# Shaping a nanobody against a NifU domain

The surface covered by this nanobody had three parts: a helical face where leucines lay beside a cluster of acidic side chains, a stretch of β-sheet with exposed backbone, and a loop displaying a proline and a phenylalanine. It belonged to the NIF system FeS cluster assembly NifU N-terminal domain-containing protein from Chloroflexota.

The target sequence, possibly one domain of that protein: MDQNNIDDIYRDRIILDHCRNPRNTSPIEYFDLKGDAVNPFCGDEIHFQIVLKGENSIERIQFSGEGCAINMASGSLLSEAVTGLTLKEAGQLAIRFVESMRKPIGEKVEGSFIGELSALISVRNFPVRVKCALLAWSALEDAISERK

The starting nanobody: EVQLVESGGGLVQPGGSLRLSCAASGFNFRSGQMSWVRQAPGKGLEWVATIPHSISLPYYVDSVKGRFTISRDNAKKSLYLQMNSLRAEDTAVYYCARIARGRRRRSRRGAIEHRGQGTLVTVSS

This is the structural model for those sequences.
Amino acid sequence: MDQNNIDDIYRDRIILDHCRNPRNTSPIEYFDLKGDAVNPFCGDEIHFQIVLKGENSIERIQFSGEGCAINMASGSLLSEAVTGLTLKEAGQLAIRFVESMRKPIGEKVEGSFIGELSALISVRNFPVRVKCALLAWSALEDAISERK
Amino acid sequence: EVQLVESGGGLVQPGGSLRLSCAASGFNFRSGQMSWVRQAPGKGLEWVATIPHSISLPYYVDSVKGRFTISRDNAKKSLYLQMNSLRAEDTAVYYCARIARGRRRRSRRGAIEHRGQGTLVTVSS
């Protein structure tokens, strides 16, 4: 494969910013939920620790990860997007995001994603990188599933 | 106590199909990443497929892409591997595996926390 996929993705200012300056990475001492996902074939990892407000709302989420730039940016963007949401809202967001990323090239993606999270939709243009964008969302679903 | 019990292995001709099943108990199956690994005669363990969560995209080793499909049924606490277009090199003991959870683990590929006893798949004329 002779395509320069990584350089094209690095032209997205939001993805580049979140790869270079990941959010929500400061250690936390206590957490209510944790979620994990790994890709053993390439070594990408995402790990979340979640502090709940009450029993249902995400007050804080701590992100840590290893891997490609898209994996790191996705974890960072996800952590920002879900802070303040209920677990139900975060789970619904994850379902919508995964469905949007899996739509065939050429199908219109509904513009229902807010803020900087919409930048990840462009990863669809690089099919080999879609897996990198989805791993963090698997880790989130892992954490939410602890309550079910 | 965590238990993983594989079934569905057997003797099959090249080009044939098998469906492996893994019955899980003793942990929250809705949470956690599940995998199939295999060990061919005289070789080490090889990752075959992994599924982090039922809504996500599974990952496969290149040699089985397009032929094997991993799936999980959280309600039945079961993991599956549909194996089509089998080849002689797919001959191995197949293990259902649960990936270790946690931050700052020692392996970037994930560590196997639990695995079953395995089910033998033989692909031979």

Nothing here was measured: the structures were predicted, and every effect on binding was judged from a model's assessment of the interface. Numbering ran sequentially along each chain, without an antibody scheme. Each step made one or two swaps in the best design so far, called the reference, and was compared with it.

## Step 1: L57R and Y59S

Both swaps fell in the binder's CDR2. Leu57 rested on the target's Lys131 and Leu134, while Tyr59 lay across target Asn39, Phe41, Lys131 and Leu135 and hydrogen-bonded to the Lys131 backbone.

By the model, the variant was less likely to bind, and the starting design remained the reference. Ser59 kept only the Phe41 contact, and Arg57 sat against the target's Arg102. Lost packing and charge repulsion were both plausible causes.

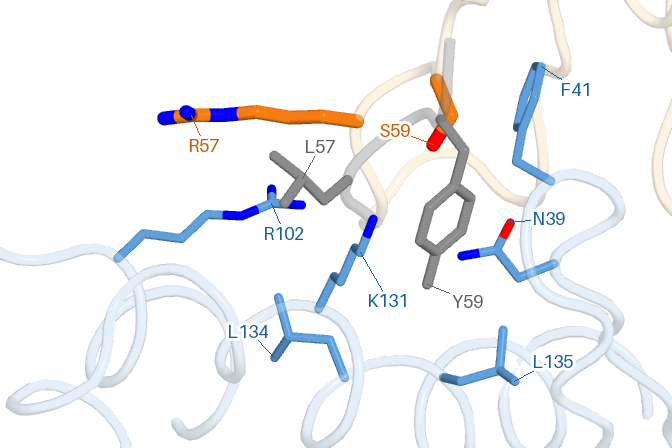
Y59S and L57R, with old side chains gray, new ones orange, and target residues including Phe41, Arg102 and Lys131 blue. These views use one predicted model apiece and draw its polar contacts as dashes; the text goes by what most predictions agree on, which may be fewer bonds.

## Step 2: P52T and R101K

Pro52 in CDR2 leaned on the target's Ser138. Arg101 in CDR3 formed salt bridges with target Asp36, Asp142 and Glu146 and a hydrogen bond to the Lys34 backbone.

The model judged this pair more likely to bind, and it became the reference. Thr52 added a hydrogen bond to Ser138 as the binder's Ser56 lost its own. Lys101 kept its predecessor's bonds except the Asp36 bridge. Nearby, binder Ser54 bonded to target Glu141, and binder Ile55 reached target Val98 and Trp137. A better-seated CDR2 may have helped, though neither swap was tested alone.

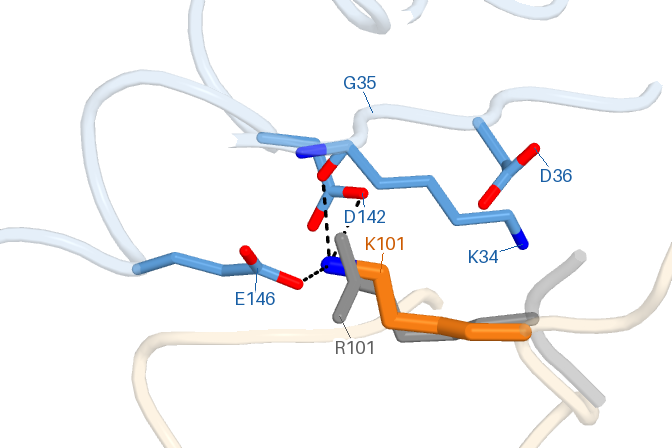
R101K beside the target's Lys34, Asp36, Asp142 and Glu146.

## Step 3: S107T

Ser107 in CDR3 only grazed the target's Glu45 and His47.

The predicted likelihood of binding was essentially unchanged, so the reference stood. Thr107 had no lasting contact with the target, which probably left its extra methyl group nothing to pack against.

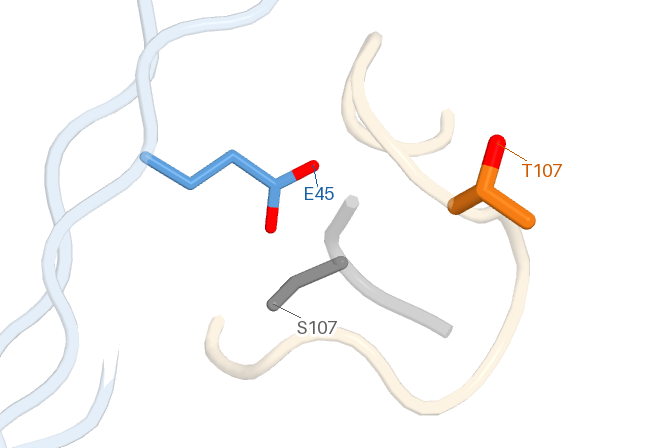
S107T near target Glu45, with the old binder laid onto the new pose.

## Step 4: N28D and L57Q

Asn28 in CDR1 brushed the target's Ser145 and Lys148, and the binder's Leu57 still lay on target Lys131 and Leu134.

This design was far less likely to bind, by the model, and was dropped. Asp28 held no steady contact. Gln57 stayed on Leu134 and hydrogen-bonded to target Arg102, but backbone bonds from binder Ser56 to Arg102 and binder Pro58 to Lys131 disappeared. A polar amide may have suited this greasy patch poorly, although the aspartate could have shared the blame.

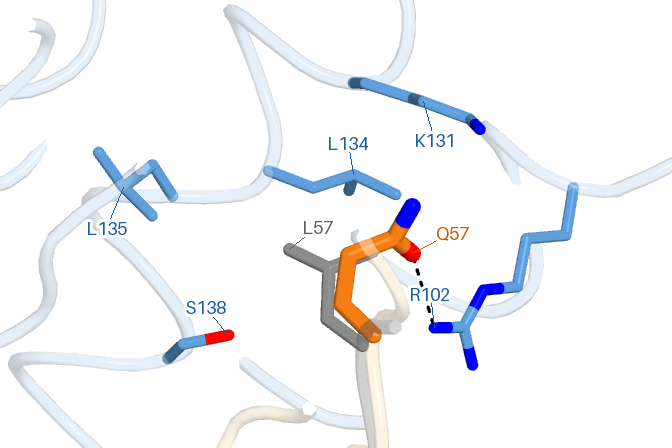
L57Q among the target's Arg102, Lys131, Leu134 and Leu135.

## Step 5: H53S

His53 in CDR2 pressed against the target's Glu141 and Asp142, and hydrogen-bonded to its Ser145 and to the backbone of Ser138 and Asp142.

Serine made the nanobody more likely to bind in the model's estimate, and was carried forward. Ser53 hardly reached the helix, and binder Ser54 lost its bond to Glu141, but binder Ser31 gained one to the Asp142 backbone. For all its contacts, the histidine may have been crowding the helix, with a smaller residue letting CDR1 settle.

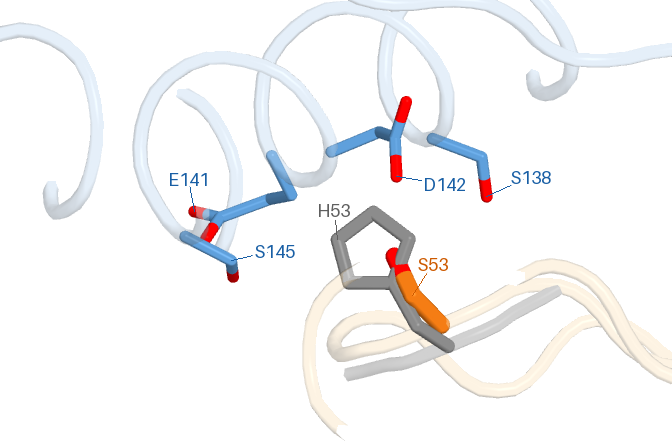
H53S facing the target's Ser138, Glu141, Asp142 and Ser145.

## Step 6: Y59V and R103D

The binder's Tyr59 spanned target Asn39, Phe41, Lys131 and Leu135, while Arg103 in CDR3 bonded through its backbone to target His47.

The model rated the result less likely to bind, and neither swap was kept. Val59 reached only Phe41 and Lys131, Asp103 had no stable partner, and binder Pro58 lost its backbone bond to Lys131. Like serine earlier, valine seemed too short to replace the ring, though the aspartate's effect could not be separated out.

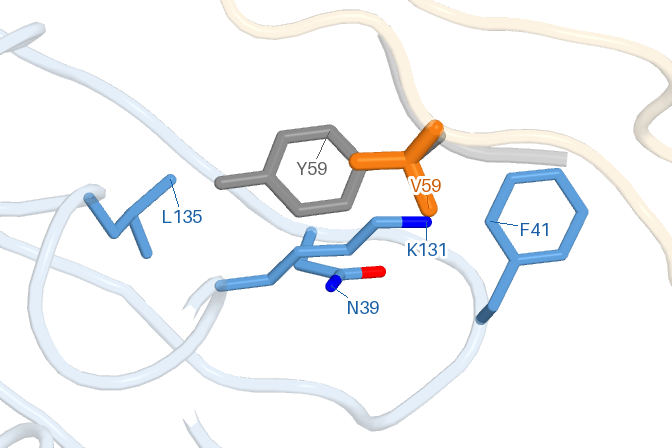
Y59V with the target's Asn39, Phe41, Lys131 and Leu135.

## Step 7: S53R and P58Y

In CDR2, Ser53 skimmed the target's Ser138, Glu141 and Asp142, and the Pro58 backbone bonded to target Lys131.

Binding became far less likely by the model, leaving the reference in place. Tyr58 preserved the backbone bond. Arg53 lay against target Ser145 and bonded to it, while binder Ser31 lost its bond to the Asp142 backbone. Renewed bulk at position 53 was a likely cost, and removing the proline may also have loosened the loop.

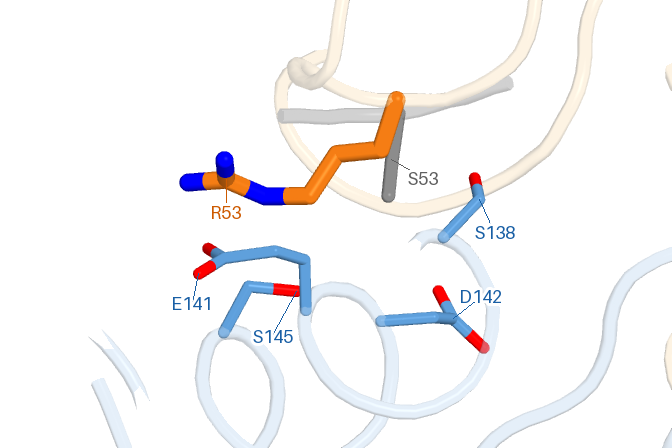
S53R alongside the target's Ser138, Glu141, Asp142 and Ser145.

## Step 8: Q33F and T50L

Gln33 in CDR1 hydrogen-bonded to the backbone of the target's Val38, and Thr50 in CDR2 sat against target Pro40.

The pair was far less likely to bind, according to the model, and was discarded. The nanobody could not be placed with confidence, so its new contacts were unknown. On chemistry alone, a phenylalanine side chain could not replace the glutamine's hydrogen bond, and either larger residue might have crowded the site.

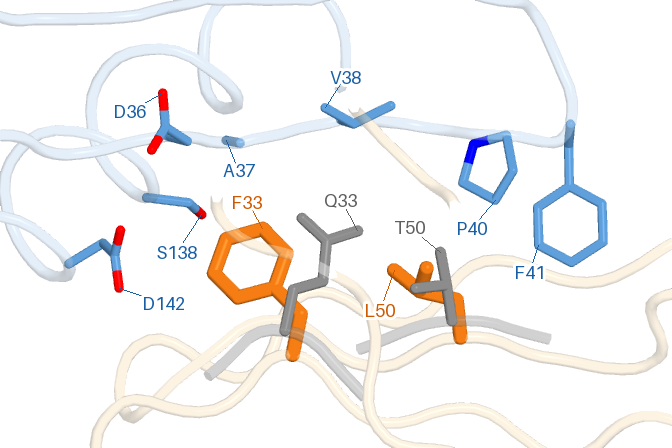
Q33F and T50L near target residues including Val38, Pro40 and Phe41.

## Step 9: R103P and G110P

Within CDR3, Arg103 made a backbone hydrogen bond to the target's His47, and Gly110 just brushed target Pro40.

With these prolines the design was more likely to bind, by the model, and it became the reference. Pro103 rested on His47, Pro110 covered target Val38 and Pro40, and binder Leu57 gained contact with target Leu135. Added nonpolar packing and a stiffer loop could both have contributed.

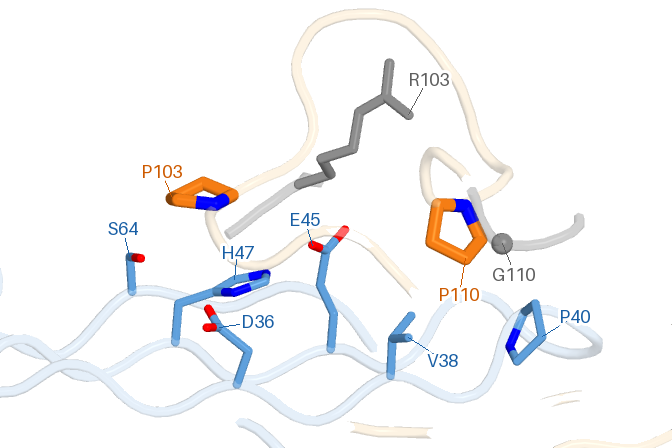
R103P and G110P with target residues including Val38, Pro40 and His47.

## Step 10: S53Y

The binder's Ser53 had only glancing contact with target Ser138, Glu141 and Asp142.

Tyrosine left the design less likely to bind in the model's view, so serine stayed. The ring scarcely met target Ser145. Binder Ser31 lost its Ser145 packing and its bond to the Asp142 backbone, and binder Ile55 lost a backbone bond to Ser138. This lone swap supported the idea that bulk here disturbed neighboring contacts.

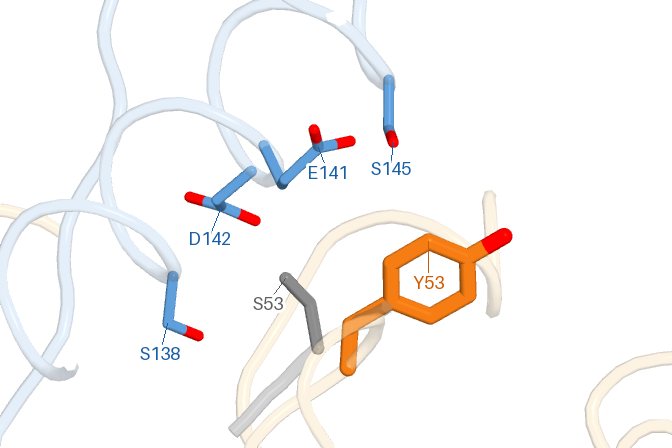
S53Y opposite the target's Ser138, Glu141, Asp142 and Ser145.

## Step 11: S31A

Ser31 in CDR1 hydrogen-bonded to the side chain and backbone of the target's Asp142, and lay against its Ser145 and Glu146.

The model found the variant about as likely to bind, and the reference was retained. Ala31 kept the packing without the hydrogen bonds, and binder Leu57 slipped off target Leu135. Those bonds apparently added little, so they were probably more a sign of good fit than the cause of the effects at position 53.

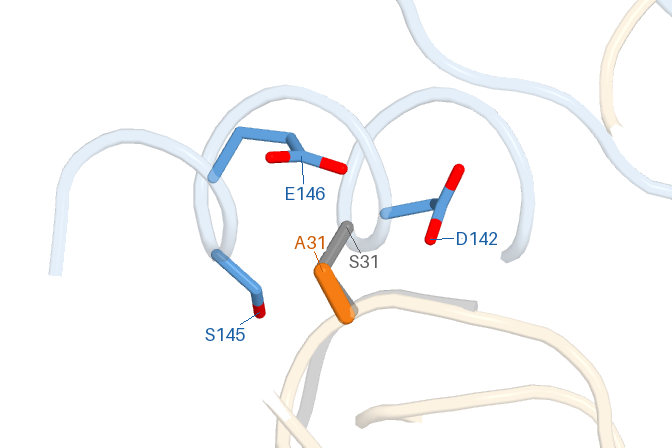
S31A beside the target's Asp142, Ser145 and Glu146.

## Step 12: N28E and L57P

In this reference, binder Asn28 bonded to the backbone of target Ser145, and binder Leu57 nestled against target Leu134 and Leu135.

The modelled chance of binding fell, and the pair was set aside. Glu28 only grazed target Lys148, and Pro57 left the leucines for target Arg102. Binder Ser54 gained bonds to target Ser138 and Glu141, while binder Ile55 lost its Ser138 backbone bond and its contact with target Trp137. Proline may have reshaped CDR2, though either swap could have been responsible.

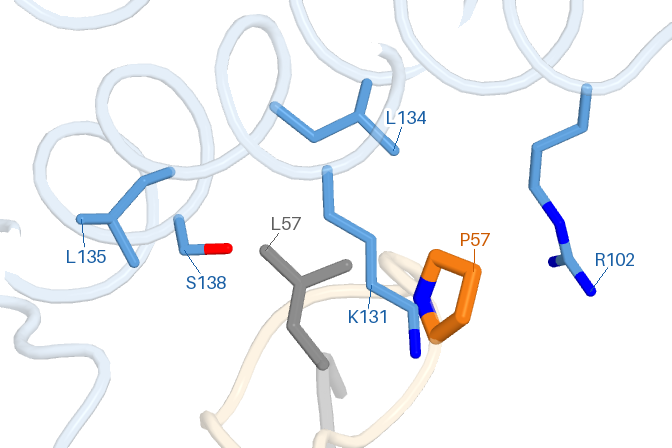
L57P amid the target's Arg102, Leu134, Leu135 and Ser138.

## Step 13: S31A and R108G

Binder Ser31, hydrogen-bonded to target Asp142, was swapped together with Arg108 of CDR3, which lightly touched target Cys42 and Gly43.

By the model, binding was about as likely as before, and nothing was carried forward. Ala31 again kept only its packing, and Gly108 made no steady contact. The arginine had seemingly contributed little from the rim.

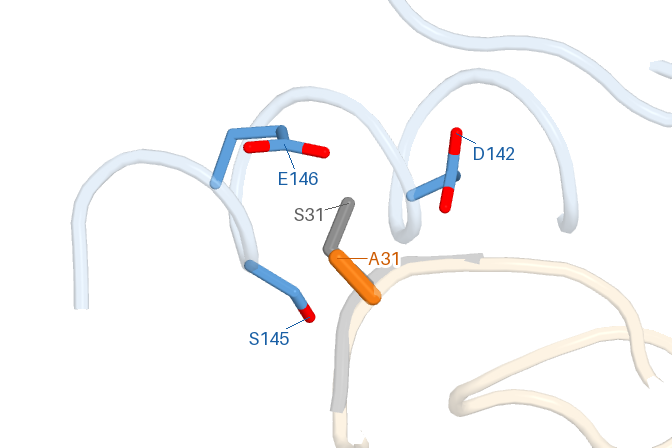
S31A with the target's Asp142, Ser145 and Glu146.

## Step 14: S54T and S107G

Ser54 in CDR2 skimmed the target's Glu141 and Ser145, while Ser107 in CDR3 had no regular partner.

These swaps made no real difference to the predicted likelihood of binding, so the reference held. Thr54 hydrogen-bonded to Ser145, and Gly107 remained unengaged. The new bond may simply have replaced one to water.

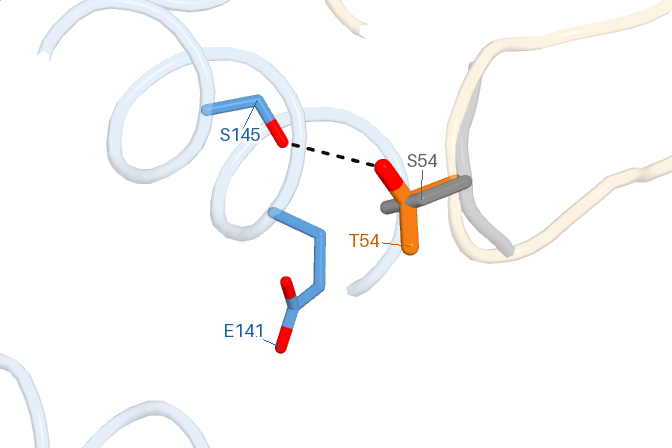
S54T next to the target's Glu141 and Ser145.

## Step 15: S31A and A111R

The binder's Ser31 bonded to target Asp142, whereas Ala111 in CDR3 had no stable contact with the target.

The variant came out about equally likely to bind in the model and was not adopted. Ala31 behaved as before, and Arg111 found no partner, although binder Arg104 gained a bond to the backbone of target Gly43. Extra positive charge away from the interface appeared to offer little.

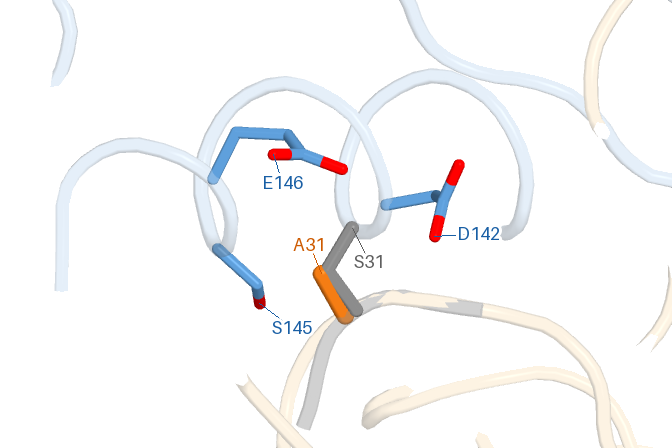
S31A near the target's Asp142, Ser145 and Glu146.

## Step 16: S31A and P58T

Binder Ser31, the partner of target Asp142, was now changed along with binder Pro58, whose backbone bonded to target Lys131.

The computed prospect of binding stayed level, and the reference remained. Ala31 lost its hydrogen bonds, and the backbone of binder Ile55 switched from target Ser138 to Arg102. Thr58 kept the Lys131 bond, presumably because a main-chain contact did not require proline.

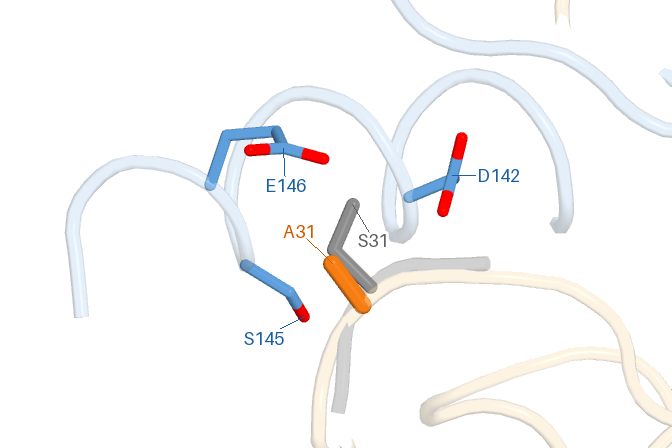
S31A facing the target's Asp142, Ser145 and Glu146.

## Step 17: L57I and P103H

The binder's Leu57 lay on target Leu134 and Leu135, and its Pro103 on target His47.

The model saw this design as neither more nor less likely to bind, and the reference stood. Ile57 contacted target Lys131 and Leu134, while His103 merely brushed target Glu45 and His47. Isoleucine probably preserved the branched, nonpolar character that arginine, glutamine and proline had not.

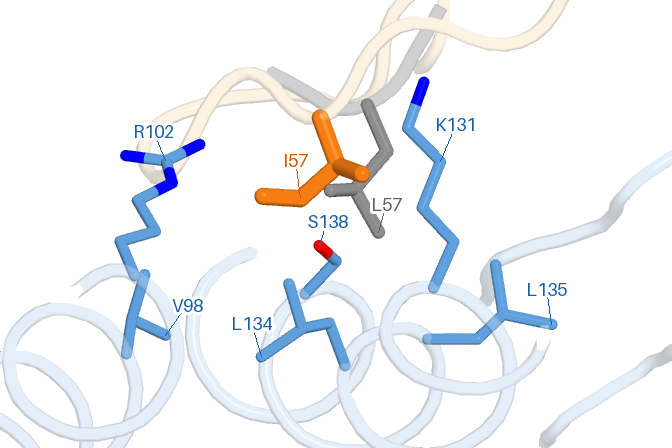
L57I among target residues including Lys131, Leu134 and Leu135.

## Step 18: S54I and P103R

Binder Ser54 lay at the fringe of target Glu141 and Ser145, and binder Pro103 rested on target His47.

The likelihood of binding was about the same by the model, so neither swap was kept. Ile54 packed against Glu141 and Ser145, and Arg103 lay on His47 and bonded to target Ser64, while binder Ser31 and Ile55 lost some contacts. That arginine could return hinted that Pro110 mattered more in step 9, though the accompanying swap left this unproven.

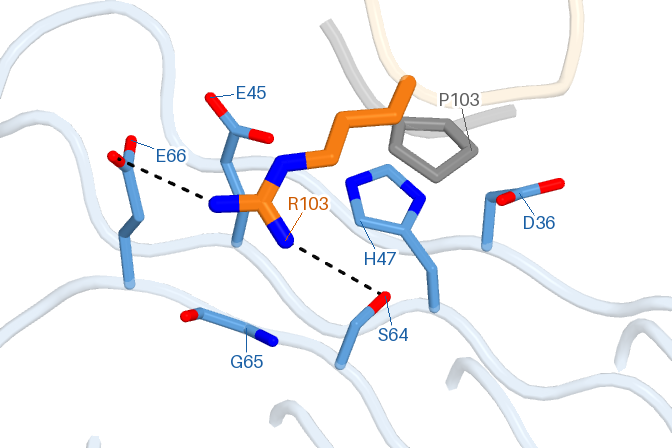
P103R with target residues including Glu45, His47 and Ser64.

## The design with P52T, H53S, R101K, R103P and G110P

The best design overall emerged at step 9 and included the swaps from steps 2 and 5. By the model, it was far more likely to bind than the start, and its interface was predicted with confidence.

Its sequence: EVQLVESGGGLVQPGGSLRLSCAASGFNFRSGQMSWVRQAPGKGLEWVATITSSISLPYYVDSVKGRFTISRDNAKKSLYLQMNSLRAEDTAVYYCARIAKGPRRRSRRPAIEHRGQGTLVTVSS

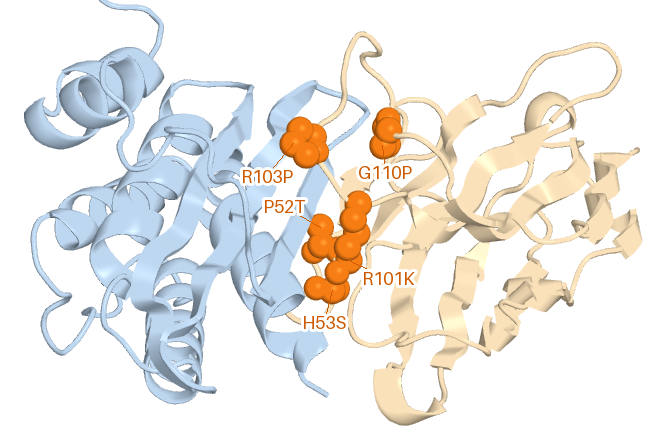
The whole final complex, with the target pale blue, the binder pale orange, and side chains that differ from the start as orange spheres.

## What the predictions favored

Against the target's helices, the predictions favored nonpolar side chains in CDR2: Ile55 on target Val98 and Trp137, leucine or isoleucine at 57 on target Leu134, and Tyr59 bridging target Phe41 and Leu135. A small residue at binder position 53 was the best-isolated preference. Thr52, bonded to target Ser138, and Lys101, paired with target Asp142 and Glu146, were favored together.

Along the target's strand and loop, the favored binder offered Gln33 to the Val38 backbone, Thr50 and Pro110 to Pro40, and framework Trp47 and Val61 to Phe41. Binder positions 31, 54, 107, 108 and 111 tolerated the swaps tried.

The predictions argued against bulk at binder position 53. On the weaker evidence of paired swaps, they also disfavored polar residues or proline at 57, short side chains at 59, acids at 28 or 103, and larger hydrophobic residues at 33 and 50 together.